# Nanobody mutations at the interface with an Anaerofustis glutaredoxin domain

The target was a glutaredoxin domain-containing protein from Anaerofustis.

Target sequence: MKVTIYGMHKCINCRETMELFDSKKISYDFIEITDSTTTMKEFLKYRDNEKLFEEVKKENKIGIPFFVFEDGFKTLDIDKAINVIENN

Starting nanobody, numbered sequentially along the chain: QVQLVESGGGLVQAGGSLRLSCAASGRTSSLIRMGWFRQAQGKEREFVATINLYIGRTYYTNSVKGRFTISRDDATNTVYLQMNSLKPEDTAIYYCAAERGFGGDDLTRESDYDYWGQGTQVTVSS

Here is the predicted structure of the unmutated complex.
């Protein structure tokens, strides 16, 4: 199953997540949200509209790495993301 | 909701060793990192060590490098802090902390850690 990761290379959690996915041979697309206004707007559309970001916004966090699956499942939880990949 | 339970603190003579444990329970699926902070009386709480729960990479404050080792149980969300060659300066309350992966960029900051234990006292006598 294809997964897209929204994140930043300057974010240590994002880099270590990519390292983990590489080691597990998980195929993913990584979107660097600071690459352009287009990629930033794409991420902010999720962050501003999806309920799973409510706590993130309250805590003044960015909300990355953020996982989006092609079937529409979305999560901030790395364990849930891995579980979806490994059990499908 | 994640609960962190520390154990293993106590009184030890300088040069001795202690092993601290921190067991995480509850909604642990969102955790990416667990670590230890400490607070000596009259001082601010300071970073000690942290470990990424998936890749096992470790980080230490300079004053404990070579003496303290953080590790995890691969089967659970339990981390350990092996403290060797203890000095009176290591006397503090040691707190376990855990981080969800929501955009932290400095693994040494308290504000990047979402859950905290109640602390365990380590006292090193001269």
């Amino acid at each position: 199953m294809k997964v897209t990761i929204y994140g930043m290379h300057k974010c240590i959690n994002c880099r270590e997540t990519m390292e983990l996915f590489d080691s597990k041979k998980i195929s993913y697309d990584f979107i660097e949200i600071t690459d352009s206004t287009t990629t930033m707007k794409e991420f902010l559309k999720y962050r501003d509209n999806e309920k799973l970001f409510e706590e993130v916004k309250k805590e003044n966090k960015i909300g990355i790495p953020f996982f989006v699956f092609e079937d529409g499942f979305k999560t901030l939880d790395i364990d849930k993301a891995i579980n979806v990949i490994e059990n499908n | 909701q994640v609960q962190l339970v520390e154990s293993g603190g106590g009184l030890v003579q300088a040069g001795g060793s202690l092993r601290l444990s921190c067991a995480a329970s509850g909604r642990t699926s969102s955790l990416i990192r667990m670590g230890w902070f400490r607070q000596a009386q009259g001082k601010e709480r300071e970073f000690v060590a942290t470990i990424n729960l998936y890749i096992g990479r470790t980080y230490y404050t300079n004053s404990v490098k070579g003496r303290f080792t953080i590790s995890r149980d691969d089967a659970t969300n339990t981390v350990y802090l092996q403290m060797n060659s203890l000095k009176p300066e290591d006397t503090a309350i040691y707190y376990c902390a855990a981080e969800r992966g929501f955009g932290g960029d400095d693994l040494t900051r308290e504000s990047d850690y979402d859950y905290w234990g109640q602390g365990t006292q380590v006292t090193v006598s001269s």

All structures and binding changes described here are computational predictions, not experimental observations.

## CDR1, CDR2 and the target surface around E16

The first step, I55Y in CDR2, had a strongly negative predicted effect relative to the starting design, the initial baseline. Binder I55 had rested against target E16 and L20, whereas the mutant could not be placed reliably on the target. The larger aromatic ring may not have fitted there.

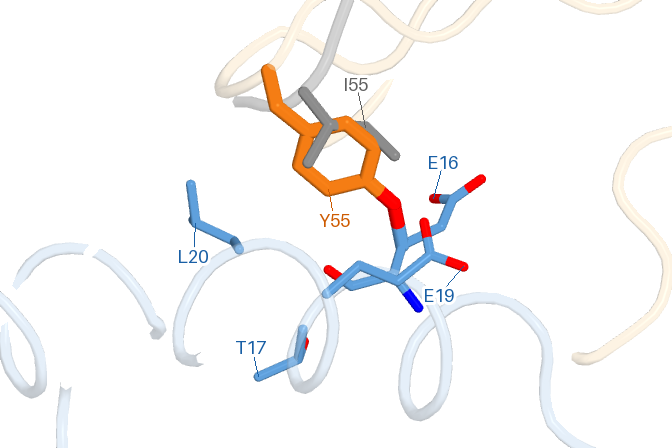
I55Y near target E16, T17, E19 and L20, with the old side chain in gray, the new one in orange and target residues in blue. Only one of the repeated predictions is pictured each time, with dashes for its possible hydrogen bonds; the discussion ignores those that don't recur across predictions.

Combining R33I in CDR1 with Y59F in CDR2 was also predicted to be strongly negative. Binder R33 had formed a hydrogen bond to target N13 and a salt bridge with E16, while binder Y59 had touched target I12 and hydrogen-bonded to E16. Neither new side chain could supply those polar bonds, and no dependable complex emerged.

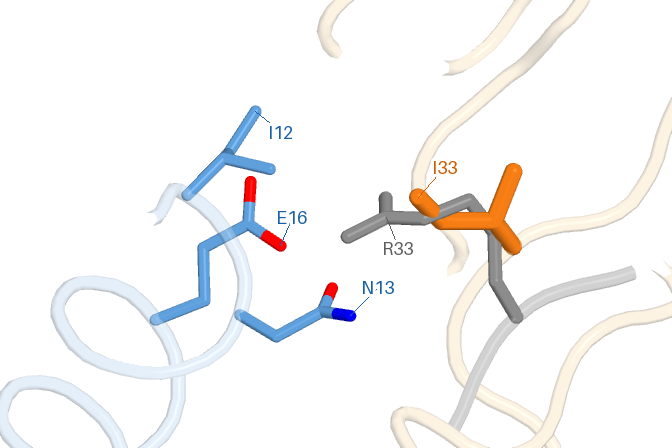
R33I with target I12, N13 and E16.

Y59L with D105A in CDR3 likewise had a large negative predicted effect and left the binding mode uncertain. Binder D105 had only grazed target K10 and I12. Losing the tyrosine's bond to target E16 was therefore a plausible cause, although the mutations were not tested separately.

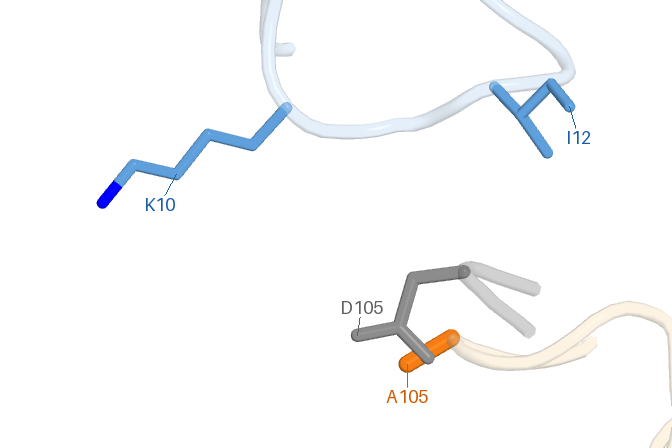
D105A near target K10 and I12, with the variant overlaid on the earlier design's pose.

## CDR3 and the polar contacts of CDR1 and CDR2

For G101S in CDR3, the predicted effect was positive. The glycine had made only marginal contact with target N13, I64 and P65. Serine hydrogen-bonded to the backbone of target L76 and I78 and lay against I78, while its own backbone bonded to target N13. A small hydroxyl-bearing side chain apparently suited these accessible backbone groups, and the variant became the baseline.

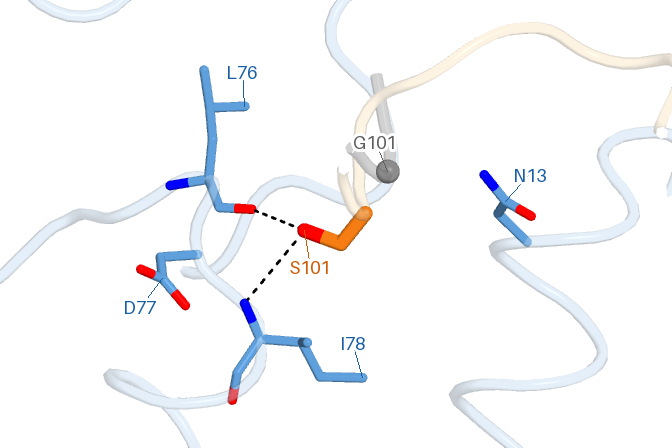
G101S with target N13, L76, D77 and I78.

R33Y produced a strongly negative predicted effect, with no reliable placement of the nanobody. Tyrosine can donate a hydrogen bond but lacks the charge that had paired binder R33 with target E16. As a single mutation, it indicated that arginine itself mattered here.

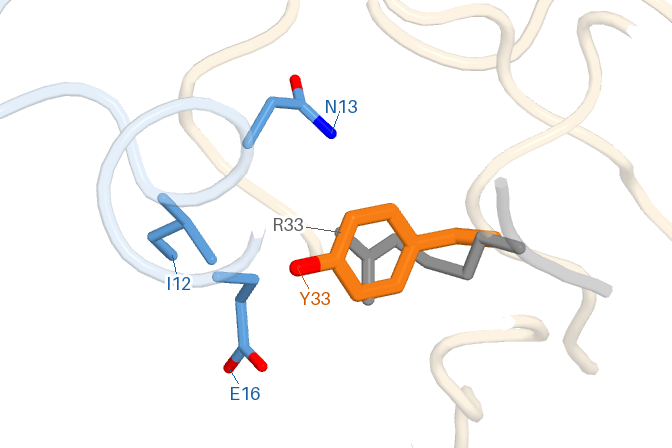
R33Y with target I12, N13 and E16.

The predicted effect of R57N in CDR2 was negative. A salt bridge with target E19 gave way to hydrogen bonds with E16 and E19. Binder I55 also shifted its contact from target E16 to E19, and binder S101 no longer nestled against target I78. A neutral amide seemed a poorer partner than arginine for this acidic helix.

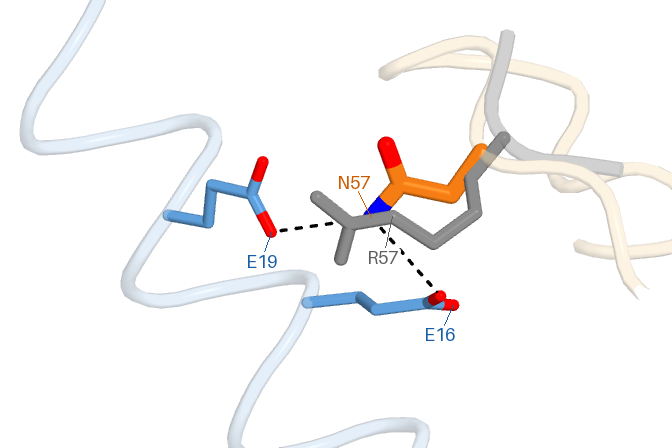
R57N with target E16 and E19.

Together, I32L in CDR1 and Y59G were strongly negative in the prediction. Binder I32 had leaned on target N13, and Y59 had hydrogen-bonded to target E16. The mutations reshaped the first side chain and removed the second, but without a trustworthy complex their contributions could not be distinguished.

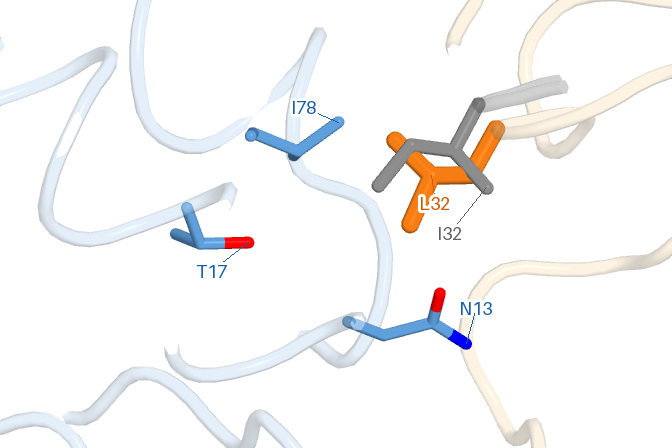
I32L with target N13, T17 and I78.

## CDR3 along target residues 61–65, and the flanking contacts

F102G and E110V, both in CDR3, jointly had a positive predicted effect. The phenylalanine had contacted target V56, K61, G63 and L76; glycine instead made backbone-to-backbone hydrogen bonds with target G63 and I64. Binder G104 gained a similar bond with target I64 and binder R57 reached target E16, although binder S101 lost its bond to target N13. Position 110 had no persistent target contact before or after. Removing the ring may have let the two backbones pair, but neither mutation was isolated, and both entered the baseline.

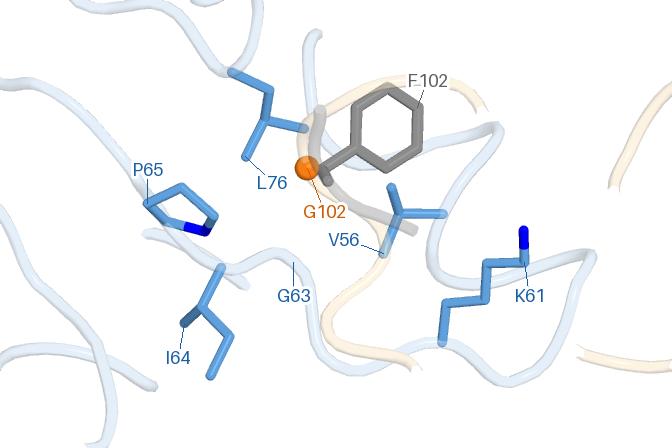
F102G with target V56, K61, G63, I64, P65 and L76.

A large negative effect was predicted for the CDR1 pair S29N and R33Q. Binder S29 had sat against target D79, and R33 had engaged target N13 and E16. No credible binding mode was found. Glutamine is polar but uncharged, so the result was consistent with a need for the salt bridge, though S29N may also have contributed.

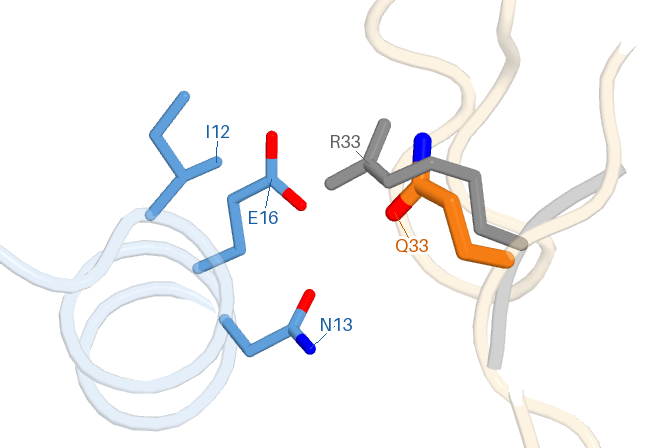
R33Q with target I12, N13 and E16.

L107G in CDR3 was strongly negative by prediction. Leucine had made a hydrophobic contact with target I12, which glycine scarcely reached. Binder R33 and D105 gained contacts with target I12, and binder I32 with target I78, but binder S101 lost its hold on I78 and binder R57 left target E16. The leucine probably helped seat the whole loop.

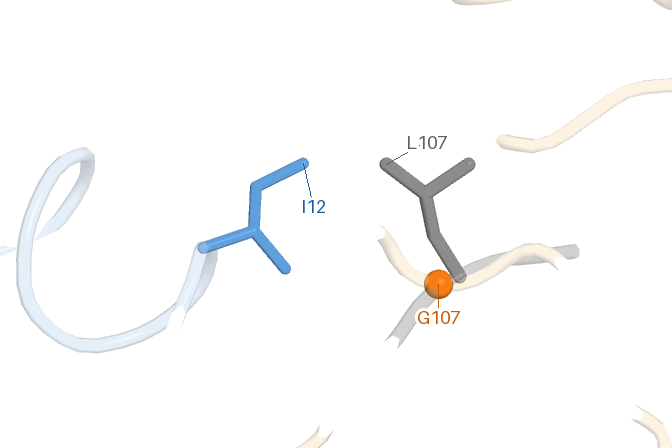
L107G with target I12.

With G103V, the predicted effect was negative. Valine touched target K61 but gave up the glycine's backbone hydrogen bond with target I62. The bonds from binder G102 to target G63 and from binder G104 to target I64 also disappeared. The new contact apparently did not repay the lost backbone pairing.

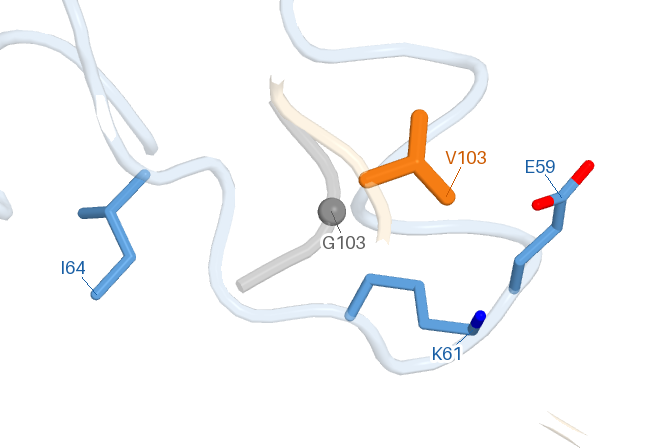
G103V with target E59, K61 and I64.

G103Y, by contrast, had an essentially neutral predicted effect, and the baseline kept its glycine. Tyrosine lay against target E55, V56 and E59, and its backbone bonded to K61 rather than I62. Binder G104 exchanged its bond to target I64 for one to N13, binder D105 reached target C11, and binder S111 bonded to target K61. That lysine lost both its salt bridge with binder D114 and its unfavorable proximity to binder R100. Unlike valine, tyrosine seemed to add enough to offset the disturbed pairing.

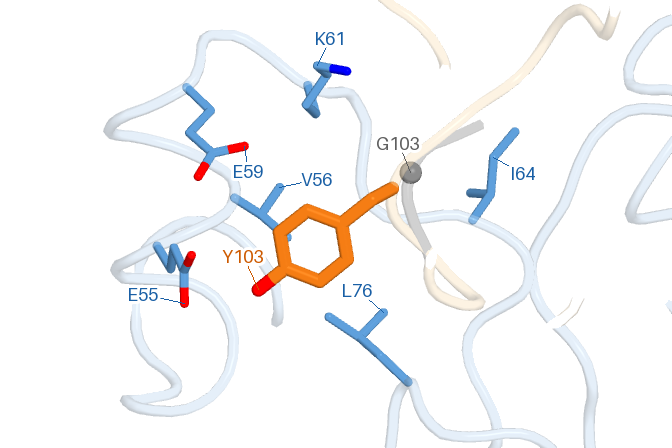
G103Y with target E55, V56, E59, K61, I64 and L76.

## Side chains across CDR3

The predicted effect of S101A was large and negative. Without the hydroxyl, the hydrogen bonds to the backbone of target L76 and I78 were lost, and alanine only brushed L76, D77 and I78. Binder G102 and G104 also lost their bonds to target I64, and binder Y54 left target I82. This suggested that the serine anchored neighboring contacts as well as its own.

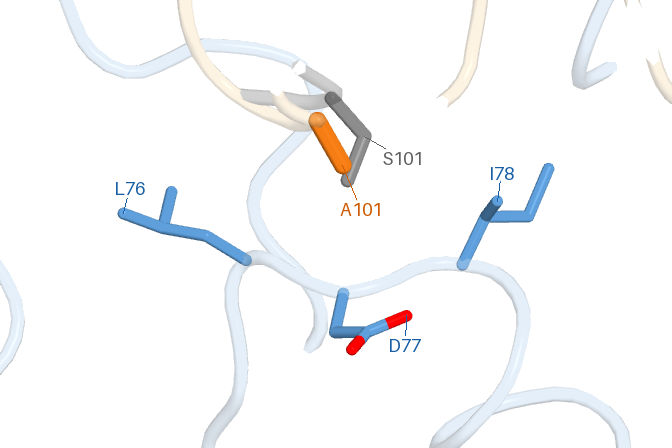
S101A with target L76, D77 and I78.

R109E had a positive predicted effect and was carried into the baseline. Neither arginine nor glutamate maintained contact with the target, and the only change noted elsewhere was that binder R57 no longer touched target E16. The contacts did not explain the gain.

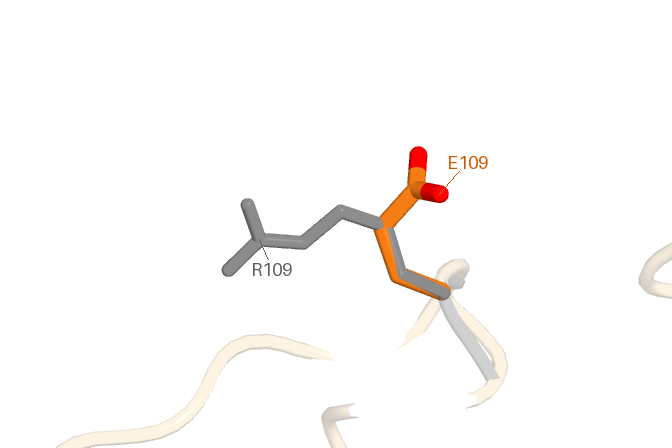
R109E, with no target residue close enough to be drawn.

Pairing G104D with L107P gave a negative predicted effect. Aspartate contacted target K61, I62 and I64 and hydrogen-bonded to the I62 backbone, replacing the glycine's backbone bond with I64. Proline retained the contact with target I12. Binder G103 lost its bond to target I62, binder D105 no longer lay against target K61, and the CDR2 contacts around target E16 and E19 shifted. Either mutation could have disturbed the loop, since both restrict backbone flexibility.

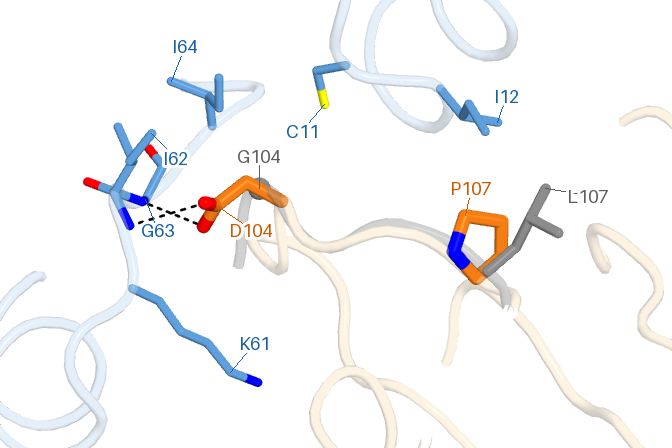
G104D and L107P with target C11, I12, K61, I62, G63 and I64.

For R57K with G102L, the prediction was strongly negative. Lysine preserved the salt bridge with target E19. Leucine contacted target K61 and L76, with its backbone bonded to G63 rather than I64, while binder S101 lost its contacts with target I78 and binder G103 its bond to target I62. These losses pointed to crowding at position 102, although a cost from R57K could not be excluded.

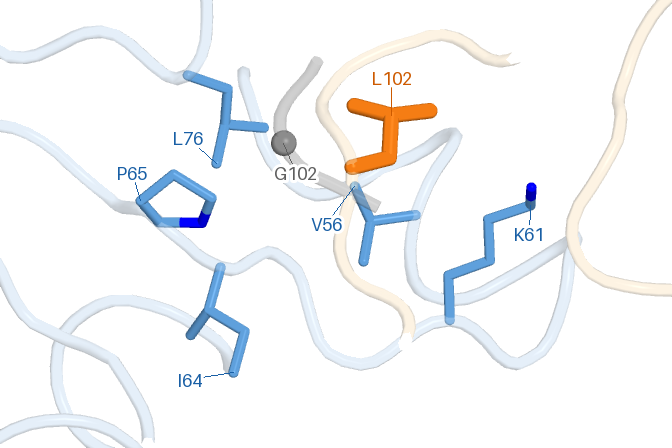
G102L with target V56, K61, I64, P65 and L76.

S101I had a strongly negative predicted effect. Isoleucine rested on target L76 and D77 but could not reproduce the serine's hydrogen bonds. Binder G103 and G104 lost their backbone bonds to target I62 and I64. Binder Y54 replaced S29 against target D79, and binder R57 regained contact with target E16. Because glycine, alanine and isoleucine all fared worse than serine, the hydroxyl appeared to be the useful feature.

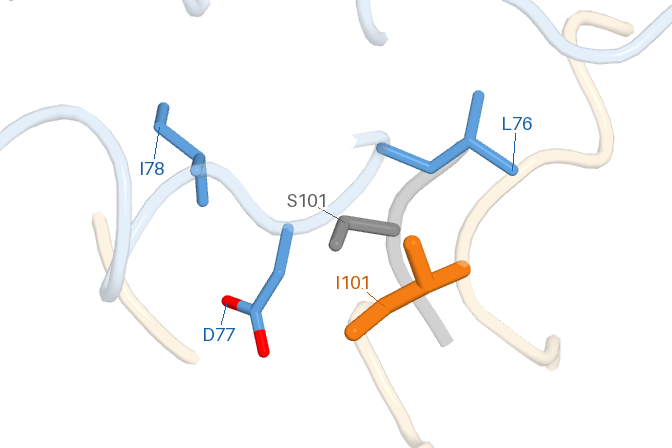
S101I with target L76, D77 and I78.

## The resulting complex

The best design carried G101S, F102G, R109E and E110V. Its predicted binding was far better than that of the starting nanobody, and its interface was modelled with confidence.

Final sequence: QVQLVESGGGLVQAGGSLRLSCAASGRTSSLIRMGWFRQAQGKEREFVATINLYIGRTYYTNSVKGRFTISRDDATNTVYLQMNSLKPEDTAIYYCAAERSGGGDDLTEVSDYDYWGQGTQVTVSS

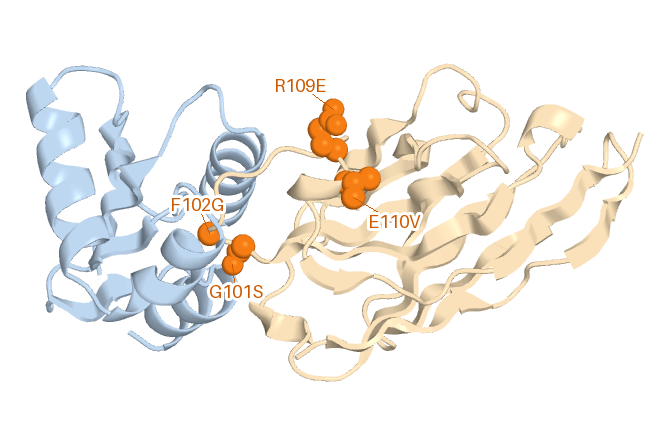
The whole final complex, with the target in pale blue, the binder in pale orange and side chains that differ from the start as orange spheres.

## What the target favors in a binder

Along the target helix bearing N13, E16 and E19, the predictions favored positive charge and hydrogen-bond donors: binder R33 for N13 and E16, and R57 for E19. Binder N52 and Y59 also bonded to target E16. Every variant that replaced R33 or Y59 fared far worse, although Y59 was never changed alone. Hydrophobic contact came from binder L107 on target I12, I55 on L20, and Y54 on L20, I78 and I82. Binder R100 paired with target E55 and E59, and binder D105 and D114 with target K61.

In CDR3, the predictions favored serine at position 101 for the backbone of target L76 and I78, followed by glycines at 102–104 that paired with the backbone of target residues 62–64. Tyrosine was tolerated at 103 without benefit. Glutamate was preferred to arginine at 109 for reasons the contacts did not reveal.

The predictions argued against neutral replacements for binder R33 or R57, tyrosine at 55, nonpolar side chains at 101, valine at 103 and glycine at 107. Less certainly, they also disfavored bulk at 102 and aspartate at 104, where added side-chain contacts came with lost or shifted backbone hydrogen bonds.